The target is the tail fiber assembly protein from Escherichia coli, possibly a single domain of it.

Target sequence: SDRQRAAELEVARQQRQQRVKQAMASVDLINLKLRAGRSLKPEETAKLNAVLDYIDELNALDISKAPEISWPEAPLALAG

Starting nanobody (VHH), numbered sequentially like the target: EVQLVESGGGLVQAGGSLRLSCVASGITLKTKILAWYRQPPGNERDWVATIVRSLLYYADSVKGRFTVSRDNAKNTLYLQMNSLEPEDTATYYCWDDNTKIWGQGTLVTVSS

The predicted pose of the binder on its target:
């Protein structure tokens, strides 16, 4: 039904937004360092790029196919 | 050999605008953490702005007036400087955080 379809799309939008939010939160300290003009260590640079790649993948998904969405795997660096 | 070459500096009146360029060779800029710094005459080198992919960071003294950007096809980093003030007078340097390489600098003089 149109109501079920709309609900599925809204759930998918919320799931994407939550995953993006969690990914950004995982690099909060790195973000603070960059706001202060500080250099990053090689591992911090790798983590930031992996998180940004993941966010790019999330934002590129076609959620109109909800509920059959293949969510990309979160990078291990999100654990925390 | 990795090189960063700045250009676009010059003399400008207060309130004016300049766009600086930093052309890279020997590296690609796409995923690098790139920054602009400036060294006022007789002072230490100060951070101005950083770009990481689509993320932009600015020193408080330049927020709202300067914009950092990148053109990956031309392997070039830019700094658009608007509403320039005499306090912006400095040699401006680009910096690649990954290789720890500085450019040679371009002088910006802002007259009152």
């Amino acid at each position: 039904s149109d109501r079920q379809r709309a609900a599925e799309l809204e759930v998918a939008r919320q799931q994407r937004q939550q995953r993006v939010k969690q990914a950004m939160a995982s690099v909060d300290l790195i973000n603070l360092k960059l706001r202060a003009g500080r250099s990053l260590k090689p591992e911090e640079t790798a983590k930031l790029n992996a998180v940004l790649d993941y966010i790019d993948e999330l934002n590129a998904l076609d959620i109109s196919k909800a509920p059959e969405i293949s969510w990309p795997e979160a990078p291990l660096a999100l654990a925390g | 050999e990795v090189q960063l070459v700045e250009s676009g500096g010059g003399l400008v009146q207060a309130g004016g605008s300049l766009r600086l360029s930093c052309v890279a060779s020997g590296i690609t800029l796409k995923t690098k953490i790139l920054a602009w710094y400036r060294q006022p005459p007789g002072n230490e080198r100060d951070w101005v702005a950083t770009i990481v992919r689509s993320l932009l960071y600015y020193a408080d003294s330049v927020k709202g007036r300067f914009t950092v950007s990148r053109d990956n096809a031309k392997n070039t980093l830019y700094l658009q400087m608007n509403s320039l003030e005499p306090e912006d007078t400095a040699t401006y340097y680009c910096w690649d955080d990954n290789t720890k390489i500085w450019g040679q600098g371009t002088l910006v003089t802002v007259s009152s």

All structures and binding outcomes here were computed, and none has experimental support.

Introducing R53L+D97Y+N98Q was predicted to lower binding sharply. In the starting binder, Arg53 in CDR2 formed salt bridges with target Asp53 and Asp56, hydrogen-bonded to Asn49 and lay against Leu52. Binder Asp97 in CDR3 hydrogen-bonded to Ser39 and the Leu40 backbone in a target loop, while binder Asn98 only grazed target Thr45. The mutant had no reliable pose. Removing both charged side chains was a likely cause, though the three changes could not be separated.

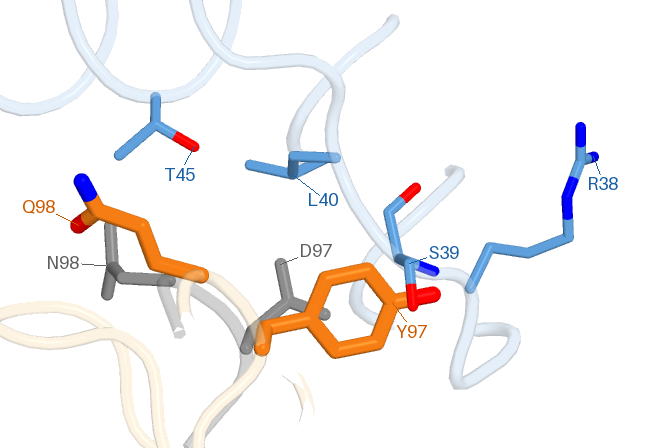
D97Y and N98Q overlaid on the earlier pose near target Ser39, Leu40 and Thr45, with old side chains gray, new ones orange and target residues blue. The close-ups each come from a single predicted structure, whose polar contacts are dashed; the text follows the consensus of the predictions, so the two can differ.

D97E was evaluated next, and the computed effect on binding was unfavorable. Glu97 kept the hydrogen bond to the target's Leu40 backbone and rested against Ser39 and Leu40, but lost the hydrogen bond to Ser39. Binder Lys100 gained a bond to that same backbone, while binder Ile33 lost contact with Leu40. With the charge unchanged, the extra methylene probably made the side chain too long for this loop.

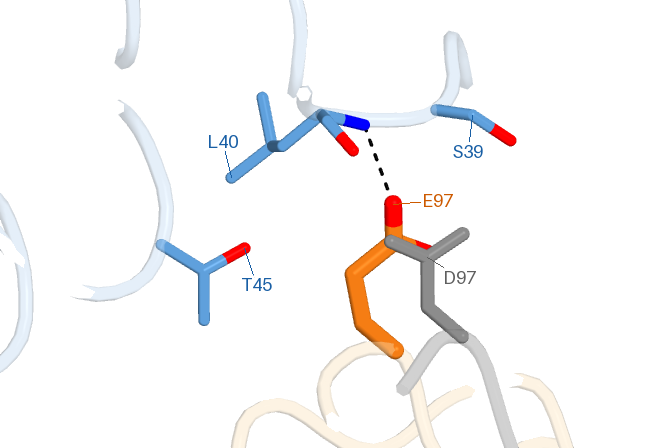
D97E beside target Ser39, Leu40 and Thr45.

In silico, V52F lowered affinity for the target. Val52 in the binder's CDR2 had rested on Leu48 in a target helix, and phenylalanine also reached Asn49 and Leu52. Binder Ile33 gained contact with target Leu34, and binder Tyr37 and Arg53 bonded to the backbones of target Gly37 and Asn49, respectively. These added contacts did not explain the decline, although the ring may have been an awkward fit.

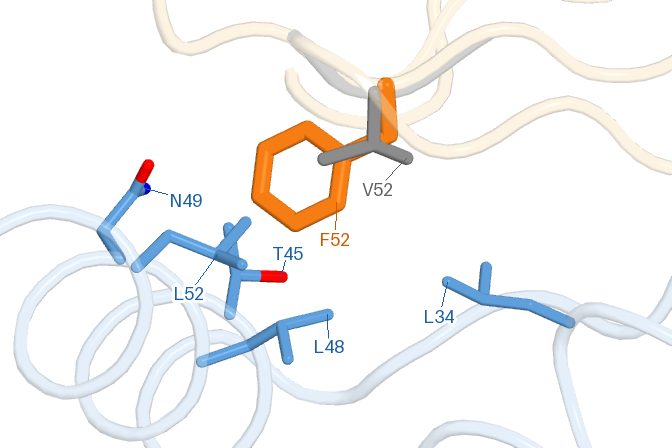
V52F near target Leu48, Asn49 and Leu52.

The T50V mutant, modelled with the target, appeared to be a much weaker binder. Thr50 in CDR2 had only brushed target Leu34, yet valine left the complex without a dependable pose. So light a contact could not account for this. The two side chains are nearly the same size, which suggested a role for the threonine hydroxyl, perhaps within the binder itself.

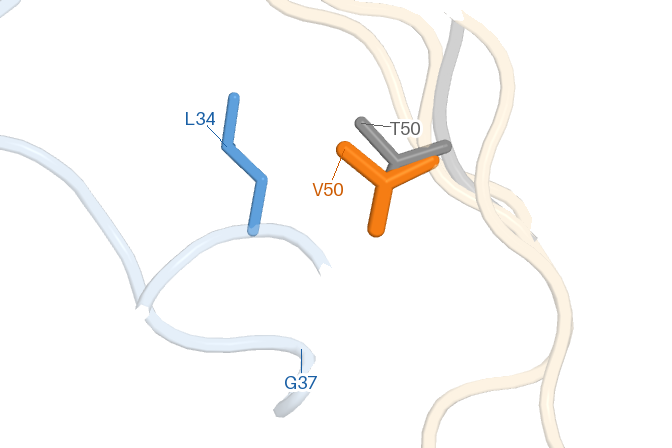
T50V overlaid on the earlier pose near target Leu34 and Gly37.

For Y57W, the computed verdict was an impaired binder. Tyr57 in CDR2 had hydrogen-bonded to target Asn31 and lain against Leu34 and Arg35. Tryptophan instead touched Val27 and Asn31 without that bond, and the pose shifted. Binder Ile33 traded target Leu40 and Thr45 for Leu34, framework Trp47 lost target Ala36, and binder Ser54 gained a hydrogen bond to target Asp56. The tyrosine's hydroxyl and smaller ring seemed better matched to this helix.

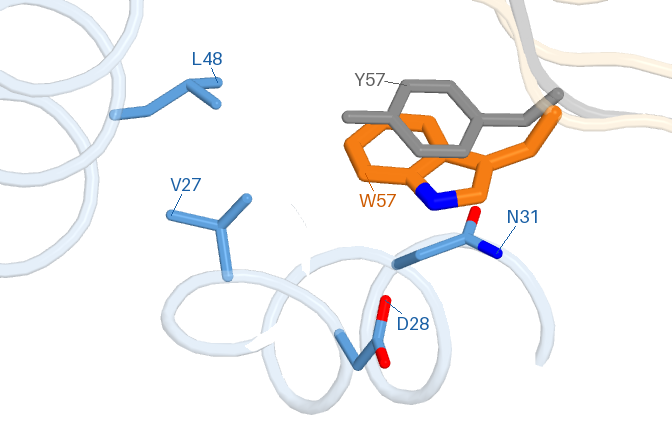
Y57W near target Val27 and Asn31, with the old binder overlaid on the new pose.

With D97R in place, predicted binding fell steeply. No credible pose remained to replace the one in which Asp97 bonded to target Ser39 and Leu40. Arginine is long and donates hydrogen bonds, so it was probably a poor substitute where a short acceptor had met the loop's backbone.

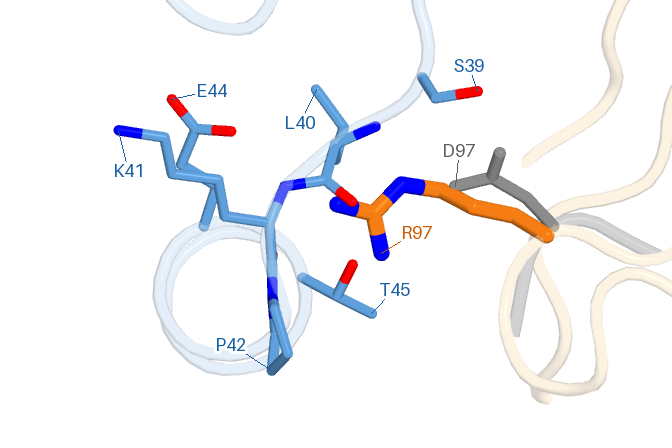
D97R overlaid on the earlier pose near target Ser39, Leu40 and Lys41.

Introducing R53F+Y57F+D97E was predicted to weaken binding greatly, and the mutant could not be placed with confidence. The phenylalanines lacked the charge that paired with target Asp53 and Asp56 and the hydroxyl that bonded to target Asn31. D97E had cost less on its own, so these losses probably added to the damage, in unknown shares.

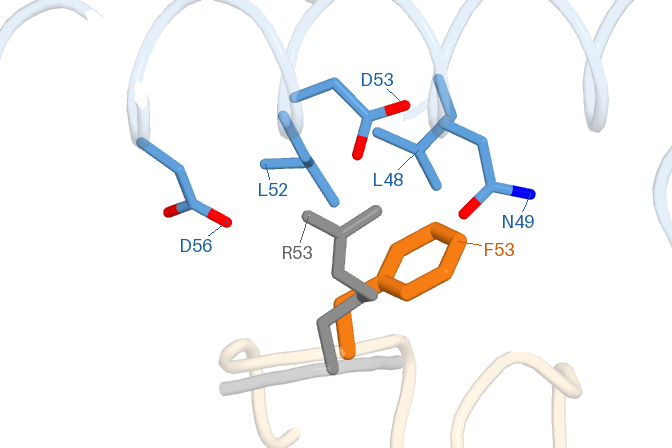
R53F overlaid on the earlier pose near target Asn49, Leu52, Asp53 and Asp56.

When N98T was evaluated, the prediction for binding was favorable. Asn98 in CDR3 had made only a glancing contact with target Thr45, and threonine made no persistent contact at all. The interface offered no clear explanation, though an effect on the loop beside binder Asp97 was possible. This mutant became the best design so far, and later mutants inherited N98T.

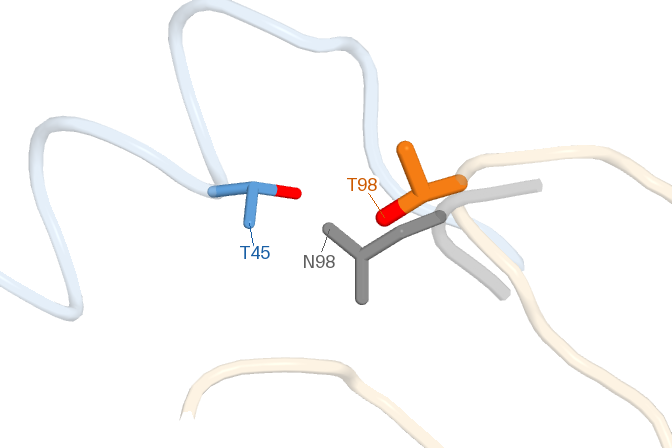
N98T near target Thr45.

In silico, T50M reduced affinity markedly. The faint contact of binder Thr50 with target Leu34 gave way to a complex with no trustworthy pose. Both a similar-sized and a longer hydrophobic residue had now fared badly here, which pointed to a need for the hydroxyl more than to crowding alone.

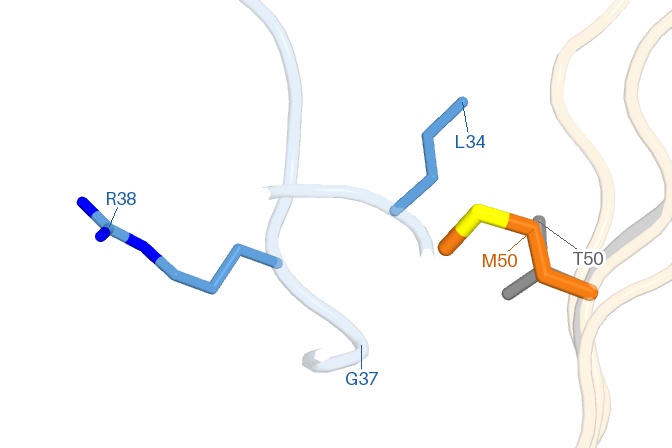
T50M overlaid on the earlier pose near target Leu34, Gly37 and Arg38.

Modelled in complex, the I33Y mutant seemed a far weaker binder. Ile33 in CDR1 had sat against target Leu40 and Thr45, and with tyrosine no convincing pose emerged. There was probably too little room for an aromatic ring where the target's loop meets its helix.

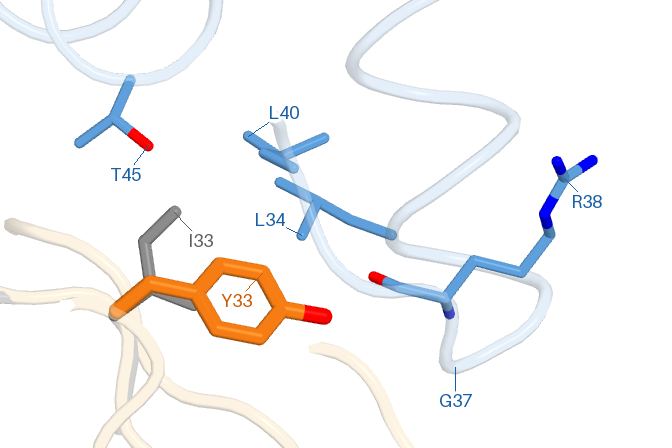
I33Y overlaid on the earlier pose near target Leu34, Leu40 and Thr45.

The predicted verdict on I33V was an improved binder. Where isoleucine had pressed on target Leu40 and Thr45, valine only skimmed those two and Leu34. Together with the tyrosine result, this suggested a tight space in which one carbon fewer let the surrounding interface settle. I33V joined N98T in the best design so far.

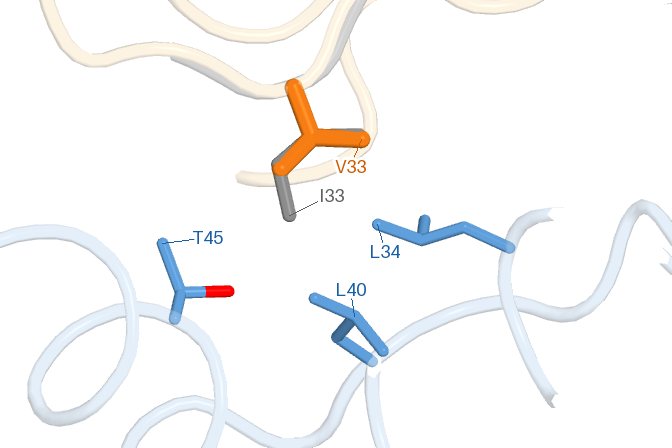
I33V beside target Leu34, Leu40 and Thr45.

With V52L+R53N+D97R in place, computed binding dropped heavily, leaving no reliable pose. Binder Val52 had touched target Leu48, and asparagine at binder position 53 could not form arginine's salt bridges. D97R had already caused a large loss by itself, so this mutant said little about the other two changes.

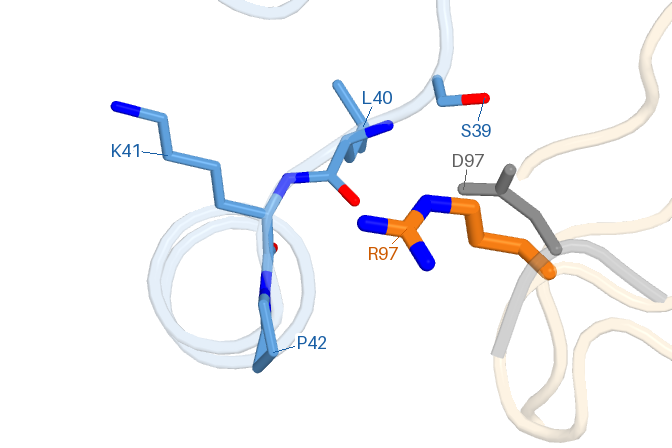
D97R overlaid on the earlier pose near target Ser39, Leu40, Lys41 and Pro42.

Introducing T31I+V33T+D97E was predicted to cut binding severely, and no pose was well supported. Thr31 in CDR1 had lain against target Asn49, with a backbone hydrogen bond between them. V33T put a hydroxyl near target Leu34 and Leu40, where a nonpolar group might have suited better. D97E was already unfavorable, and the further loss could not be assigned to either CDR1 change.

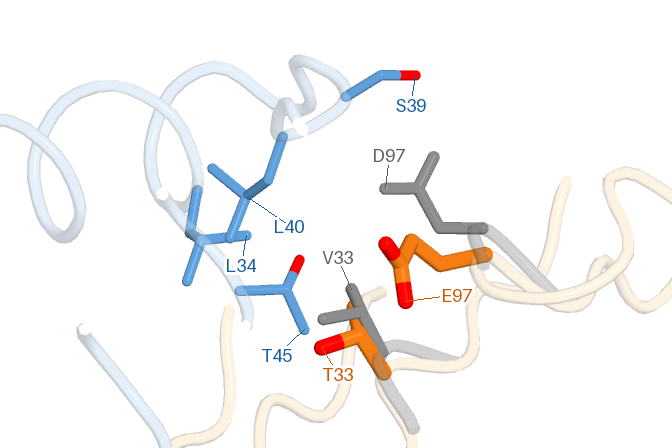
D97E and V33T overlaid on the earlier pose near target Leu34, Ser39, Leu40 and Thr45.

L56T was assessed, and its predicted effect on binding was neutral. Neither leucine nor threonine at this CDR2 position made lasting contact with the target, which fitted the tolerance for a smaller, more polar residue. The best design so far kept Leu56.

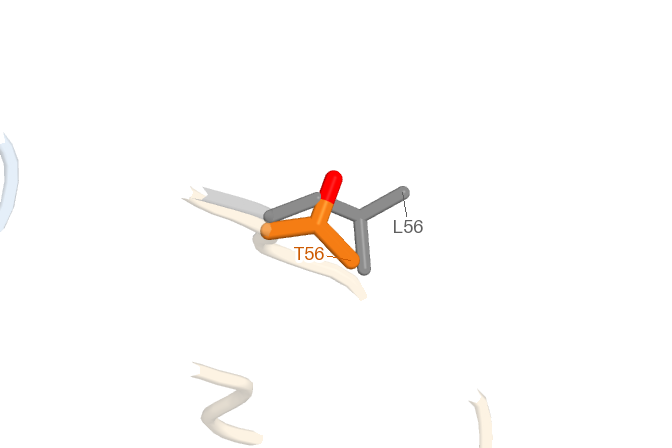
L56T, with no target residue close enough to be drawn.

In silico, D97F lowered affinity drastically, and the binder had no dependable placement. Phenylalanine's side chain could make neither of the hydrogen bonds that Asp97 made with target Ser39 and Leu40. As with glutamate and arginine, a larger side chain seemed unable to reproduce aspartate's fit.

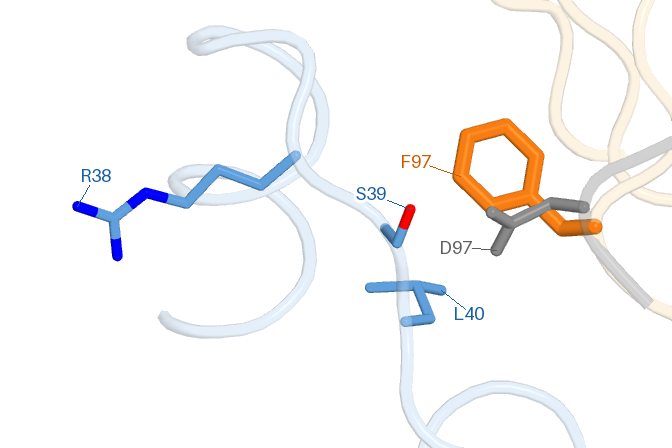
D97F overlaid on the earlier pose near target Arg38, Ser39 and Leu40.

The T31Y+V52I+L56T mutant looked like a stronger binder in the modelled complex. Binder Tyr31 kept threonine's contact and backbone hydrogen bond with target Asn49, Ile52 stayed on target Leu48 as valine had, and Thr56 made no regular contact. L56T had been neutral alone, so the gain probably involved T31Y, V52I or both. Their contact partners were unchanged, and a closer fit against the helix was only a guess. All three changes were kept.

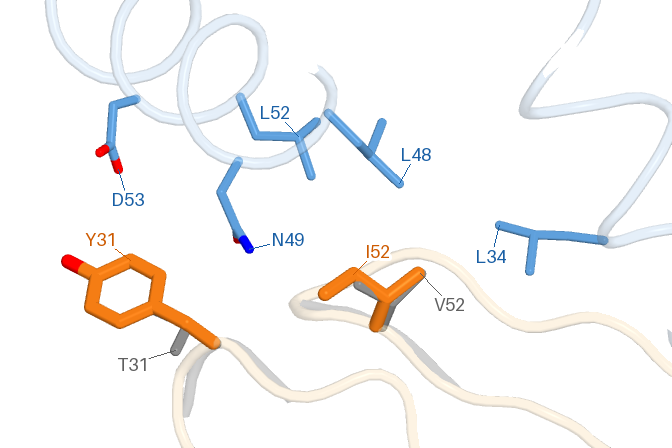
T31Y and V52I near target Leu48, Asn49 and Leu52.

The best design overall carried T31Y+I33V+V52I+L56T+N98T. It had a confidently modelled interface and was predicted to bind far better than the starting nanobody.

Final sequence: EVQLVESGGGLVQAGGSLRLSCVASGITLKYKVLAWYRQPPGNERDWVATIIRSLTYYADSVKGRFTVSRDNAKNTLYLQMNSLEPEDTATYYCWDDTTKIWGQGTLVTVSS

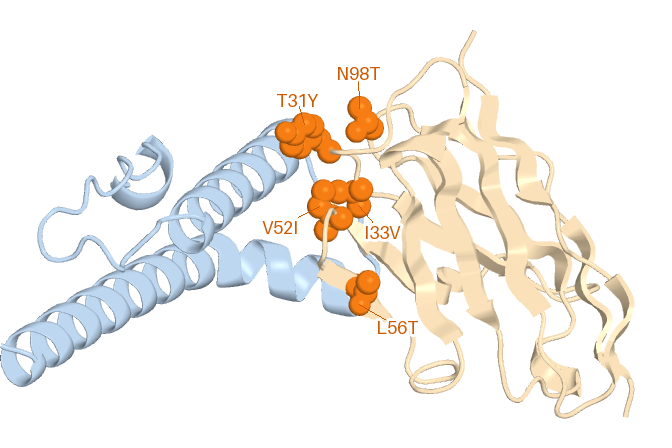
The whole final complex, with the target pale blue, the binder pale orange and side chains that differ from the start as orange spheres.

For this target, the predictions favor keeping three polar anchors on the binder: Asp97 as a short acceptor for target Ser39 and the Leu40 backbone, Tyr57 for target Asn31, Leu34 and Arg35, and Arg53 for target Asn49, Asp53 and Asp56. The case for Arg53 rests on its contacts and on combined changes, since it was never replaced alone. Around these, the favored design sets binder Trp47 against target Arg35, Ala36 and Gly37, Ile52 against target Leu48, Leu55 against target Leu52, and Tyr31 against target Asn49.

The predictions also favor a small aliphatic residue at binder position 33 and threonine at 50 and 98, while 56 accepts leucine or threonine. They disfavor aromatic rings at 33 and 52, tryptophan at 57, hydrophobic replacements at 50, and larger side chains at 97, even when the charge is kept.